Researcher: A tyrosine stands out from a helix of this target, a DUF3291 domain-containing protein from the Streptomyces althioticus group, in a site ringed by arginines. The binder is a 65-residue helical minibinder.

The target sequence is MPRLALYTFGVLTCPLSDPAPATREFYALGEAVYRSVAAHPGYLAHAEPAGGEQGVLFGADWGAWGEFAVPAWYAKGRTPDTIALAATLSLWIDLGSARDAVYTGLHREALTRRLDWFERSPHPSHVLWWVSEDVTPTWQEGVEKLERLHHDGPAPHRFTFSRPYTPESAPARA

The starting binder is SFTLKEIEIILRFYLRDFGVSSEKEVDRLVAKYKPSIEELIREKGGDNLDEIFSLFNRIIEEYEQ

How do they meet?

Modeller: That tyrosine is the target's Tyr103. The binder's first and third helices lie on either side of it, the first also reaching the target's Leu115, His126 and Ser162. Nothing here has been made or measured, so all structures and binding effects are predictions.

Researcher: What does the swap D17S do, in the binder's first helix?

Modeller: It underperforms badly in silico. The binder's Asp17 hydrogen-bonds to the target's His126 and rests against Thr160. With serine there is no reliable placement of the binder, perhaps because the side chain is shorter and uncharged.

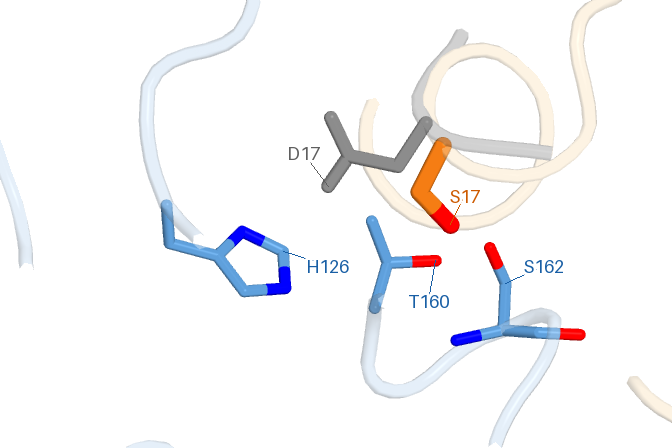
D17S overlaid on the parent's pose, with the old side chain gray, the new one orange and the target's His126, Thr160 and Ser162 blue. The close-ups each come from a single predicted structure, whose polar contacts are dashed; the text goes by what most predictions agree on, which may be fewer bonds.

Researcher: And D17N, which keeps the size?

Modeller: That design also falls far below the parent sequence, with no dependable pose. Asparagine has nearly the shape of aspartate, so the charged carboxylate seems to be what suits the spot beside the target's His126.

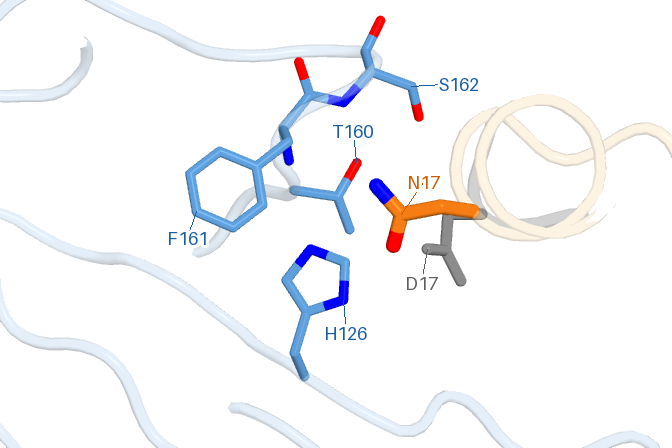
D17N on the parent's pose, near the target's His126, Thr160, Phe161 and Ser162.

Researcher: What about F2Y, in the binder's opening loop?

Modeller: It outperforms in silico and becomes the parent sequence. Phe2 leaned on the target's Arg108, whereas Tyr2 lies against Thr104 and Leu111. The binder's Glu6 and Ile9 also reach Leu111, and its Phe13 meets Tyr103, although hydrogen bonds to the target's Ser121 and Ser162 are lost. Closer nonpolar packing along the target helix may explain the gain.

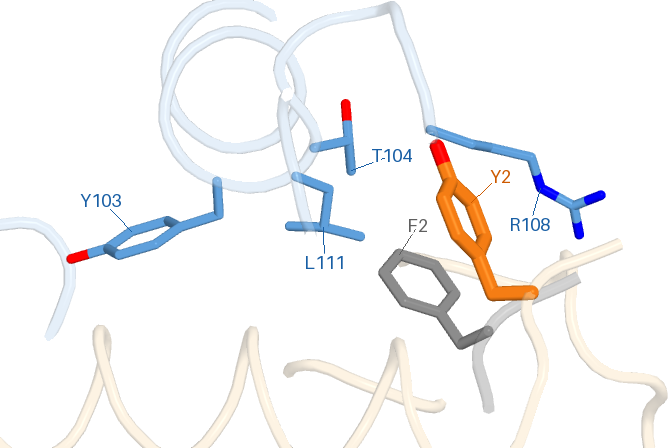
F2Y beside the target's Tyr103, Thr104, Arg108 and Leu111.

Researcher: Suppose I9E, F13E, Y14E and E64R come together.

Modeller: The design underperforms by a wide margin, and the binder shifts. Glu9 gives up the hold Ile9 had on the target's Leu111 and Thr112. Glu13 forms a salt bridge with Arg114 but loses the ring's packing against Tyr103 and Leu115. Glu14 hydrogen-bonds to Tyr103 and Ser162 but leaves Phe161. The binder's Arg64 faces a like charge in the target's Arg163, where there was a salt bridge. The new polar contacts apparently cannot repay these losses, though no one swap can be blamed.

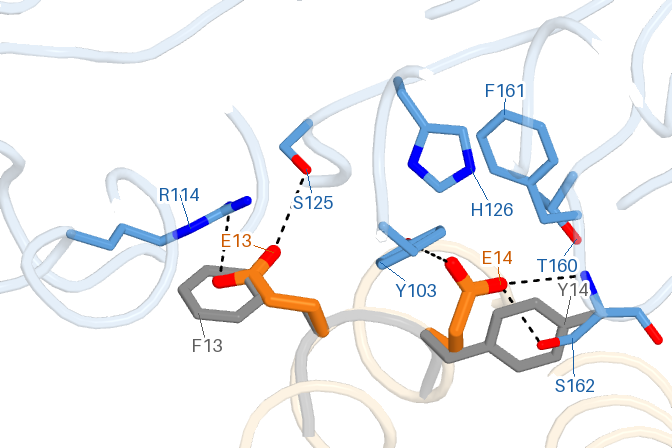
Y14E and F13E, with the old binder laid onto the new pose, near the target's Tyr103, Arg114, Phe161 and Ser162.

Researcher: How does L49N fare, in the third helix?

Modeller: Far worse than the parent sequence in silico. The binder's Leu49 sits against the target's Asp100 and Thr104, and with asparagine the pose becomes uncertain. In this sequence, the amide seems unable to stand in for that packing.

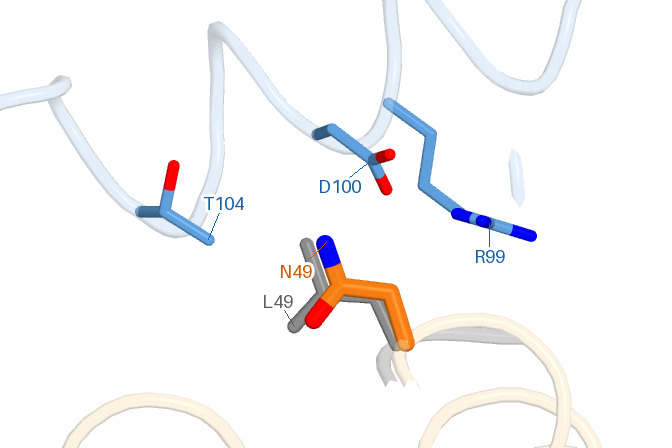
L49N on the parent's pose, by the target's Arg99, Asp100 and Thr104.

Researcher: Take I9L, E23N, L49F and F53T as a set.

Modeller: Together they underperform heavily, leaving no trustworthy pose. The binder gives up Glu23, which paired with the target's Arg120, and the Phe53 ring, which lay against Arg99 and Tyr103. Its packing at positions 9 and 49 changes too, so the cause is unresolved.

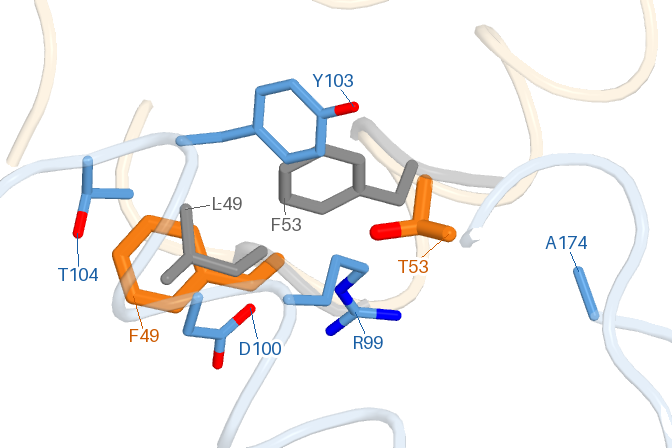
F53T and L49F on the parent's pose, near the target's Arg99, Asp100, Tyr103 and Thr104.

Researcher: What comes of I10T, D17H, F18M and D50E?

Modeller: A steep drop in silico, with no settled placement. In the parent sequence, Ile10 touches the target's Tyr103, Asp17 now hydrogen-bonds to Tyr103 and Ser125, Phe18 grazes Ser162 and Arg163, and Asp50 pairs with Arg99. Losing Asp17 could be enough, given the earlier swaps there, but this design cannot separate the effects.

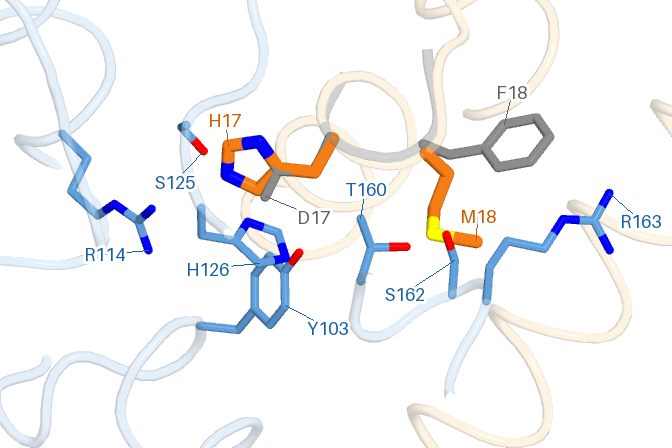
D17H and F18M on the parent's pose, near the target's Tyr103, Ser125, His126, Ser162 and Arg163.

Researcher: And S21F, in the loop after the first helix?

Modeller: It underperforms severely. The binder's Ser21 only brushes the target's Arg120, yet with phenylalanine the complex is no longer predicted with confidence. So faint a contact does not explain the drop.

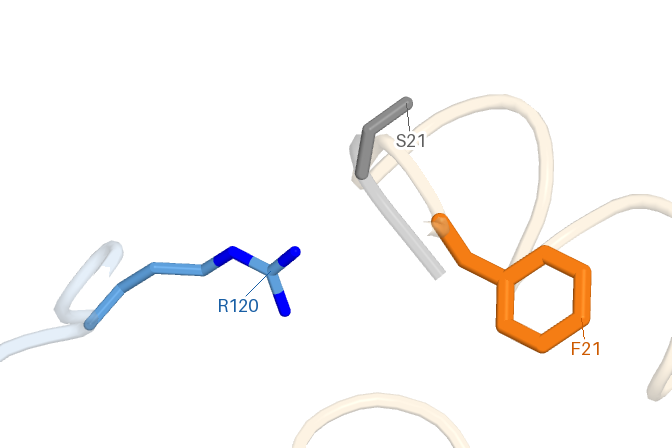
S21F on the parent's pose, beside the target's Arg120.

Researcher: What happens with I9S?

Modeller: The parent sequence outperforms it by far. The binder's Ile9 covers the target's Leu111 and Thr112, and the serine design finds no firm pose. A small polar side chain probably leaves that patch uncovered.

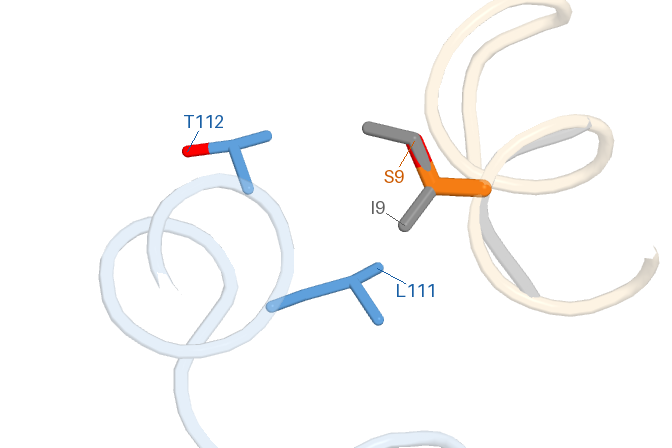
I9S on the parent's pose, facing the target's Leu111 and Thr112.

Researcher: How about D50N, in the third helix?

Modeller: This swap underperforms sharply, and the binder's placement becomes doubtful. Its Asp50 forms a salt bridge with the target's Arg99. Asparagine keeps the size but not the charge, which suggests the pairing matters.

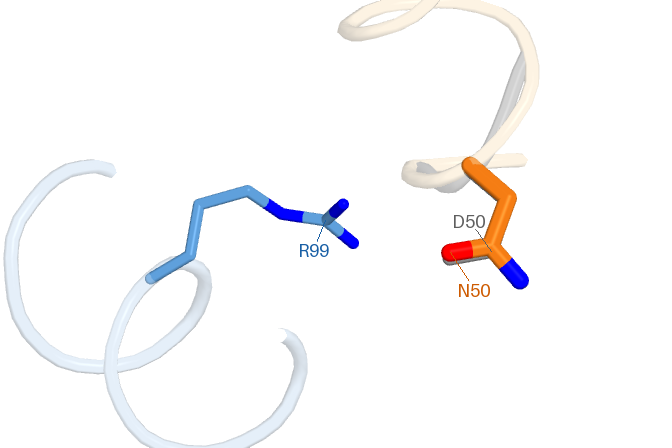
D50N on the parent's pose, opposite the target's Arg99.

Researcher: What if F13Y, V20M, L49Y and F53Y are combined?

Modeller: They land far behind in silico, without a credible pose. The binder's Phe13 nestles among the target's Tyr103, Arg114 and Leu115, its Leu49 and Phe53 line the target helix, and its Val20 backbone bonds to Arg120. Added hydroxyls and bulk may crowd these places, but no single culprit emerges.

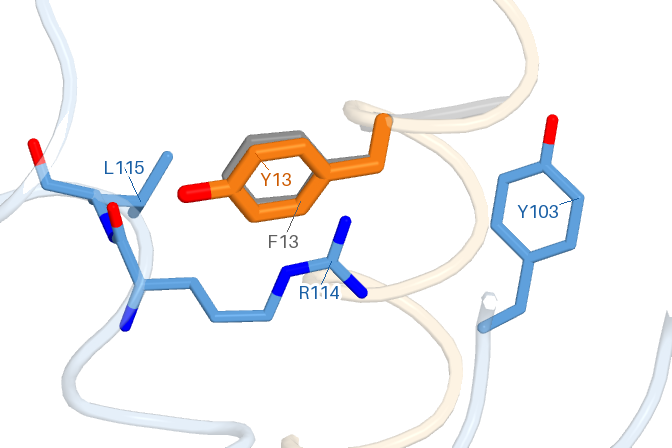
F13Y on the parent's pose, among the target's Tyr103, Arg114 and Leu115.

Researcher: And S1H, Y2H, D17W and E23Q?

Modeller: That design greatly underperforms, and its pose is unreliable. The binder's Ser1 had a backbone bond to the target's Arg108, and its Tyr2 met Thr104 and Leu111. The other swaps remove the acids facing Tyr103 and Arg120. Replacing Asp17 with a bulky indole is a plausible cause, though not an isolated one.

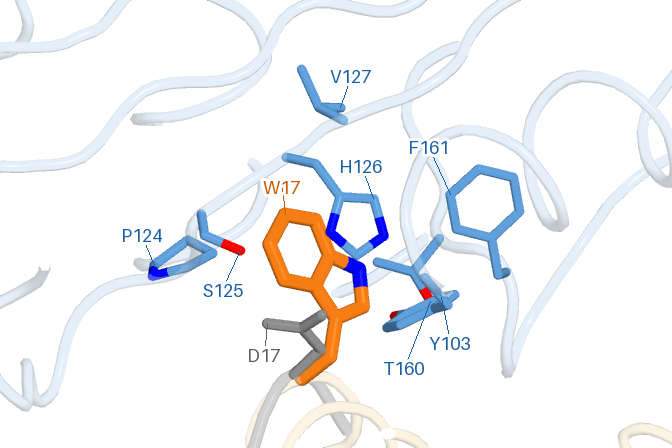
D17W on the parent's pose, near the target's Tyr103, Ser125, His126 and Thr160.

Researcher: What does F53Q do by itself?

Modeller: It brings a large loss in silico, with no convincing pose. The binder's Phe53 offers a flat face to the target's Tyr103 and the long side chain of Arg99. A flexible, polar glutamine presumably cannot supply that surface.

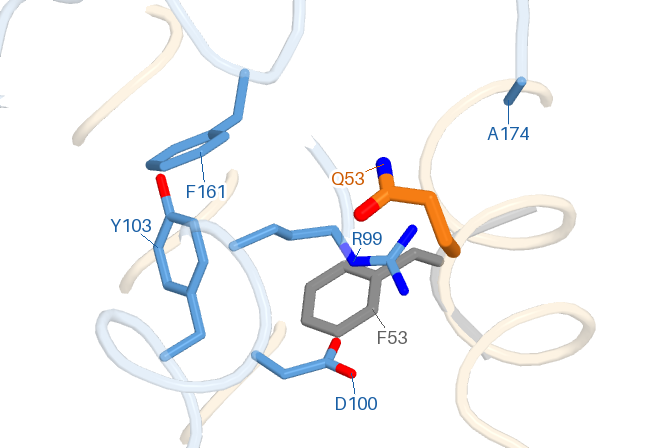
F53Q on the parent's pose, near the target's Arg99, Tyr103 and Phe161.

Researcher: And L49Q?

Modeller: It too underperforms by a long way. The binder's Leu49 contacts with the target's Asp100 and Thr104 give way to an uncertain pose. As with asparagine, an amide introduced here alone seems a poor substitute.

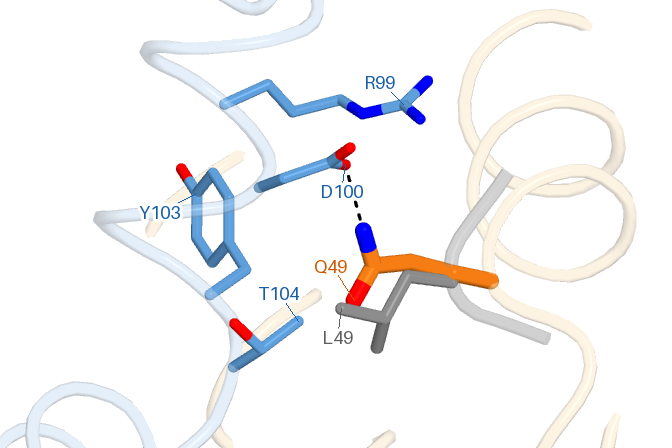
L49Q near the target's Arg99, Asp100, Tyr103 and Thr104.

Researcher: What about I9L, F18N, S21F and L49N together?

Modeller: This design outperforms in silico and is the new parent sequence. Leu9 keeps the contact with the target's Leu111 but leaves Thr112. Where Phe18 only skimmed the surface, Asn18 hydrogen-bonds to the side chain and backbone of the target's Ser162. Phe21 spreads over the target's Pro122, His123 and Pro124, and its backbone bonds to Arg120. Asn49 trades leucine's packing against Thr104 for a hydrogen bond to Asp100.

S21F and L49N each underperformed badly alone, so their effects evidently depend on the rest of the sequence. The gain belongs to the whole set.

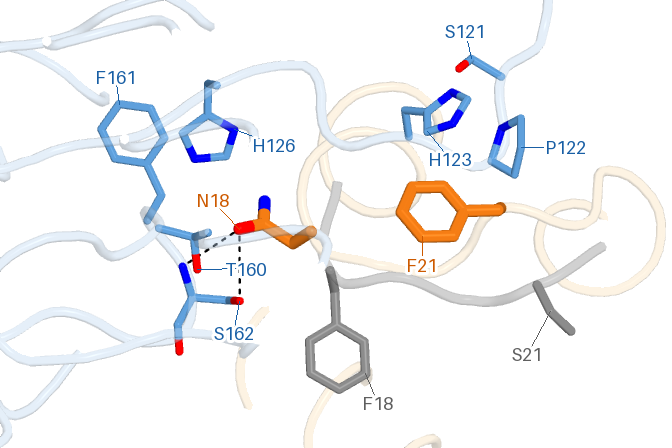
F18N and S21F near the target's Pro122, His123, Phe161 and Ser162.

Researcher: What follows from Y2K?

Modeller: It outperforms the parent sequence and takes its place. The binder's Tyr2 had been lying against the target's Thr104 and Arg108, with a hydrogen bond to the Thr104 backbone. Lys2 hardly reaches Thr104, so the contacts do not account for the improvement.

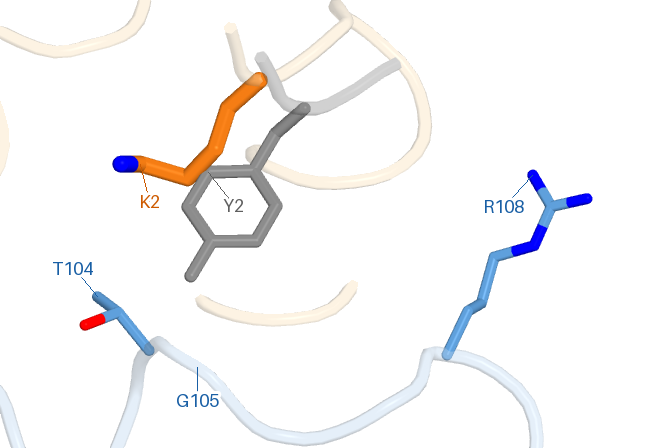
Y2K beside the target's Thr104, Gly105 and Arg108.

Researcher: How does D17L do in this setting?

Modeller: It underperforms markedly in silico. The binder's Asp17 now has a salt bridge to the target's Arg114, hydrogen bonds to Tyr103 and Ser125, and a backbone bond to His126. Leu17 merely rests against Tyr103. The binder's Phe13, Asn18 and Phe21 gain contacts, while its Leu9 and Arg16 lose some. Leucine cannot join the polar network, which is the likely cost.

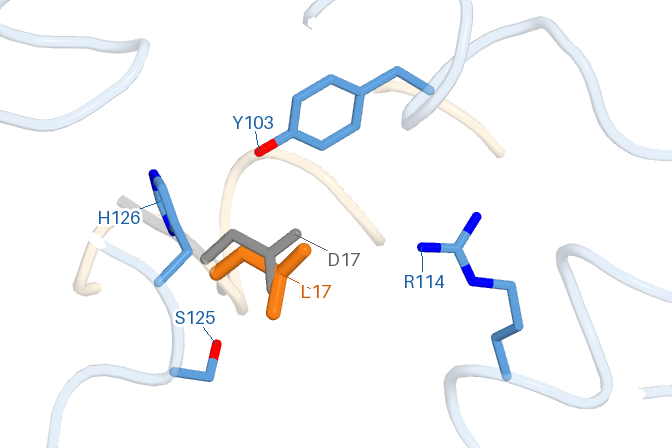
D17L among the target's Tyr103, Arg114, Ser125 and His126.

Researcher: And L9W?

Modeller: It runs about level in silico, and Leu9 stays. Leucine touches the target's Arg108 and Leu111, while tryptophan reaches Thr112 and Leu115 instead. One patch of packing seems to be exchanged for another of similar worth.

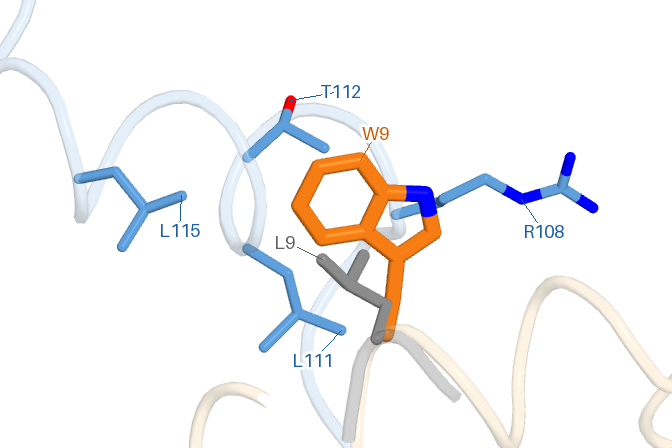
L9W by the target's Arg108, Leu111, Thr112 and Leu115.

Researcher: What about K5W, L9E, Y14M and F53N?

Modeller: The set underperforms drastically, with no clear pose. The binder's Lys5 had no lasting target contact, but its Leu9 covered the target's Leu111, its Tyr14 met Tyr103, Phe161 and Ser162, and its Phe53 lay against Arg99, Tyr103 and Thr104. Losing so much packing at once probably explains it, though the shares are unknown.

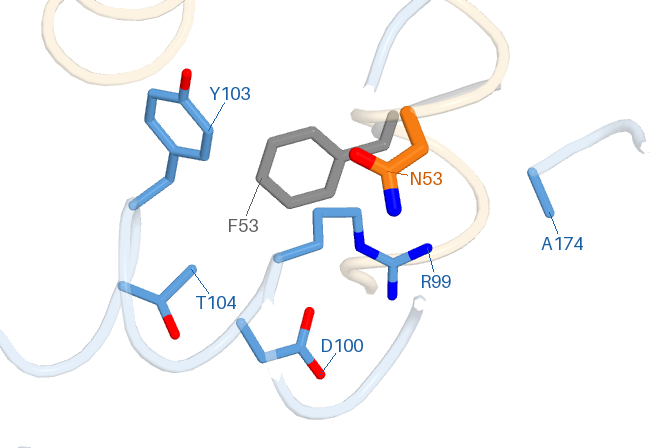
F53N on the parent's pose, near the target's Arg99, Tyr103 and Thr104.

Researcher: Which design comes out best overall?

Modeller: The one carrying I9L, F18N, S21F and L49N, with lysine at position 2. It far outperforms the start in silico, and its interface is predicted with confidence.

Its sequence is SKTLKEIELILRFYLRDNGVFSEKEVDRLVAKYKPSIEELIREKGGDNNDEIFSLFNRIIEEYEQ

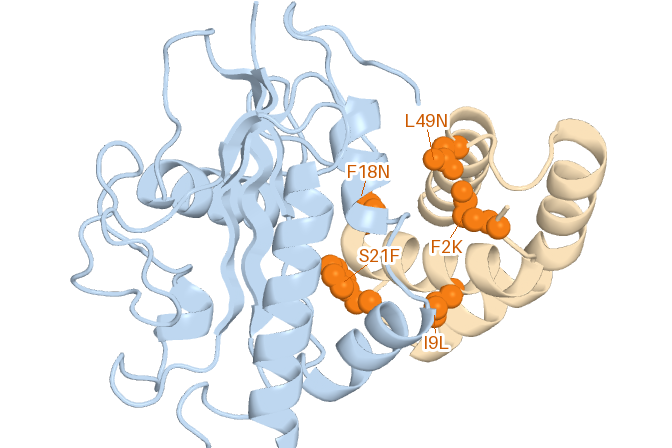
The final complex, with the target pale blue, the binder pale orange and side chains that differ from the start as orange spheres.

Researcher: So what does this target want from a binder?

Modeller: The predictions favor aspartate at binder position 17, among the target's Tyr103, Arg114, Ser125 and His126, and another at 50, facing Arg99. They favor phenylalanine at 53, against Tyr103, and a sizeable nonpolar side chain at 9, over the stretch around Leu111.

The binder's Ile10, Phe13 and Tyr14 complete the packing, and its Glu23, Glu61 and Glu64 pair with the target's Arg120, Arg173 and Arg163, although none was changed alone. Asn18, Phe21 and Asn49 are favored as a group, together with Leu9, and position 2 needs no ring.

The predictions argue against neutralizing Asp17 or Asp50, putting polar side chains at 9 or 53, and introducing Phe21 or an amide at 49 in isolation.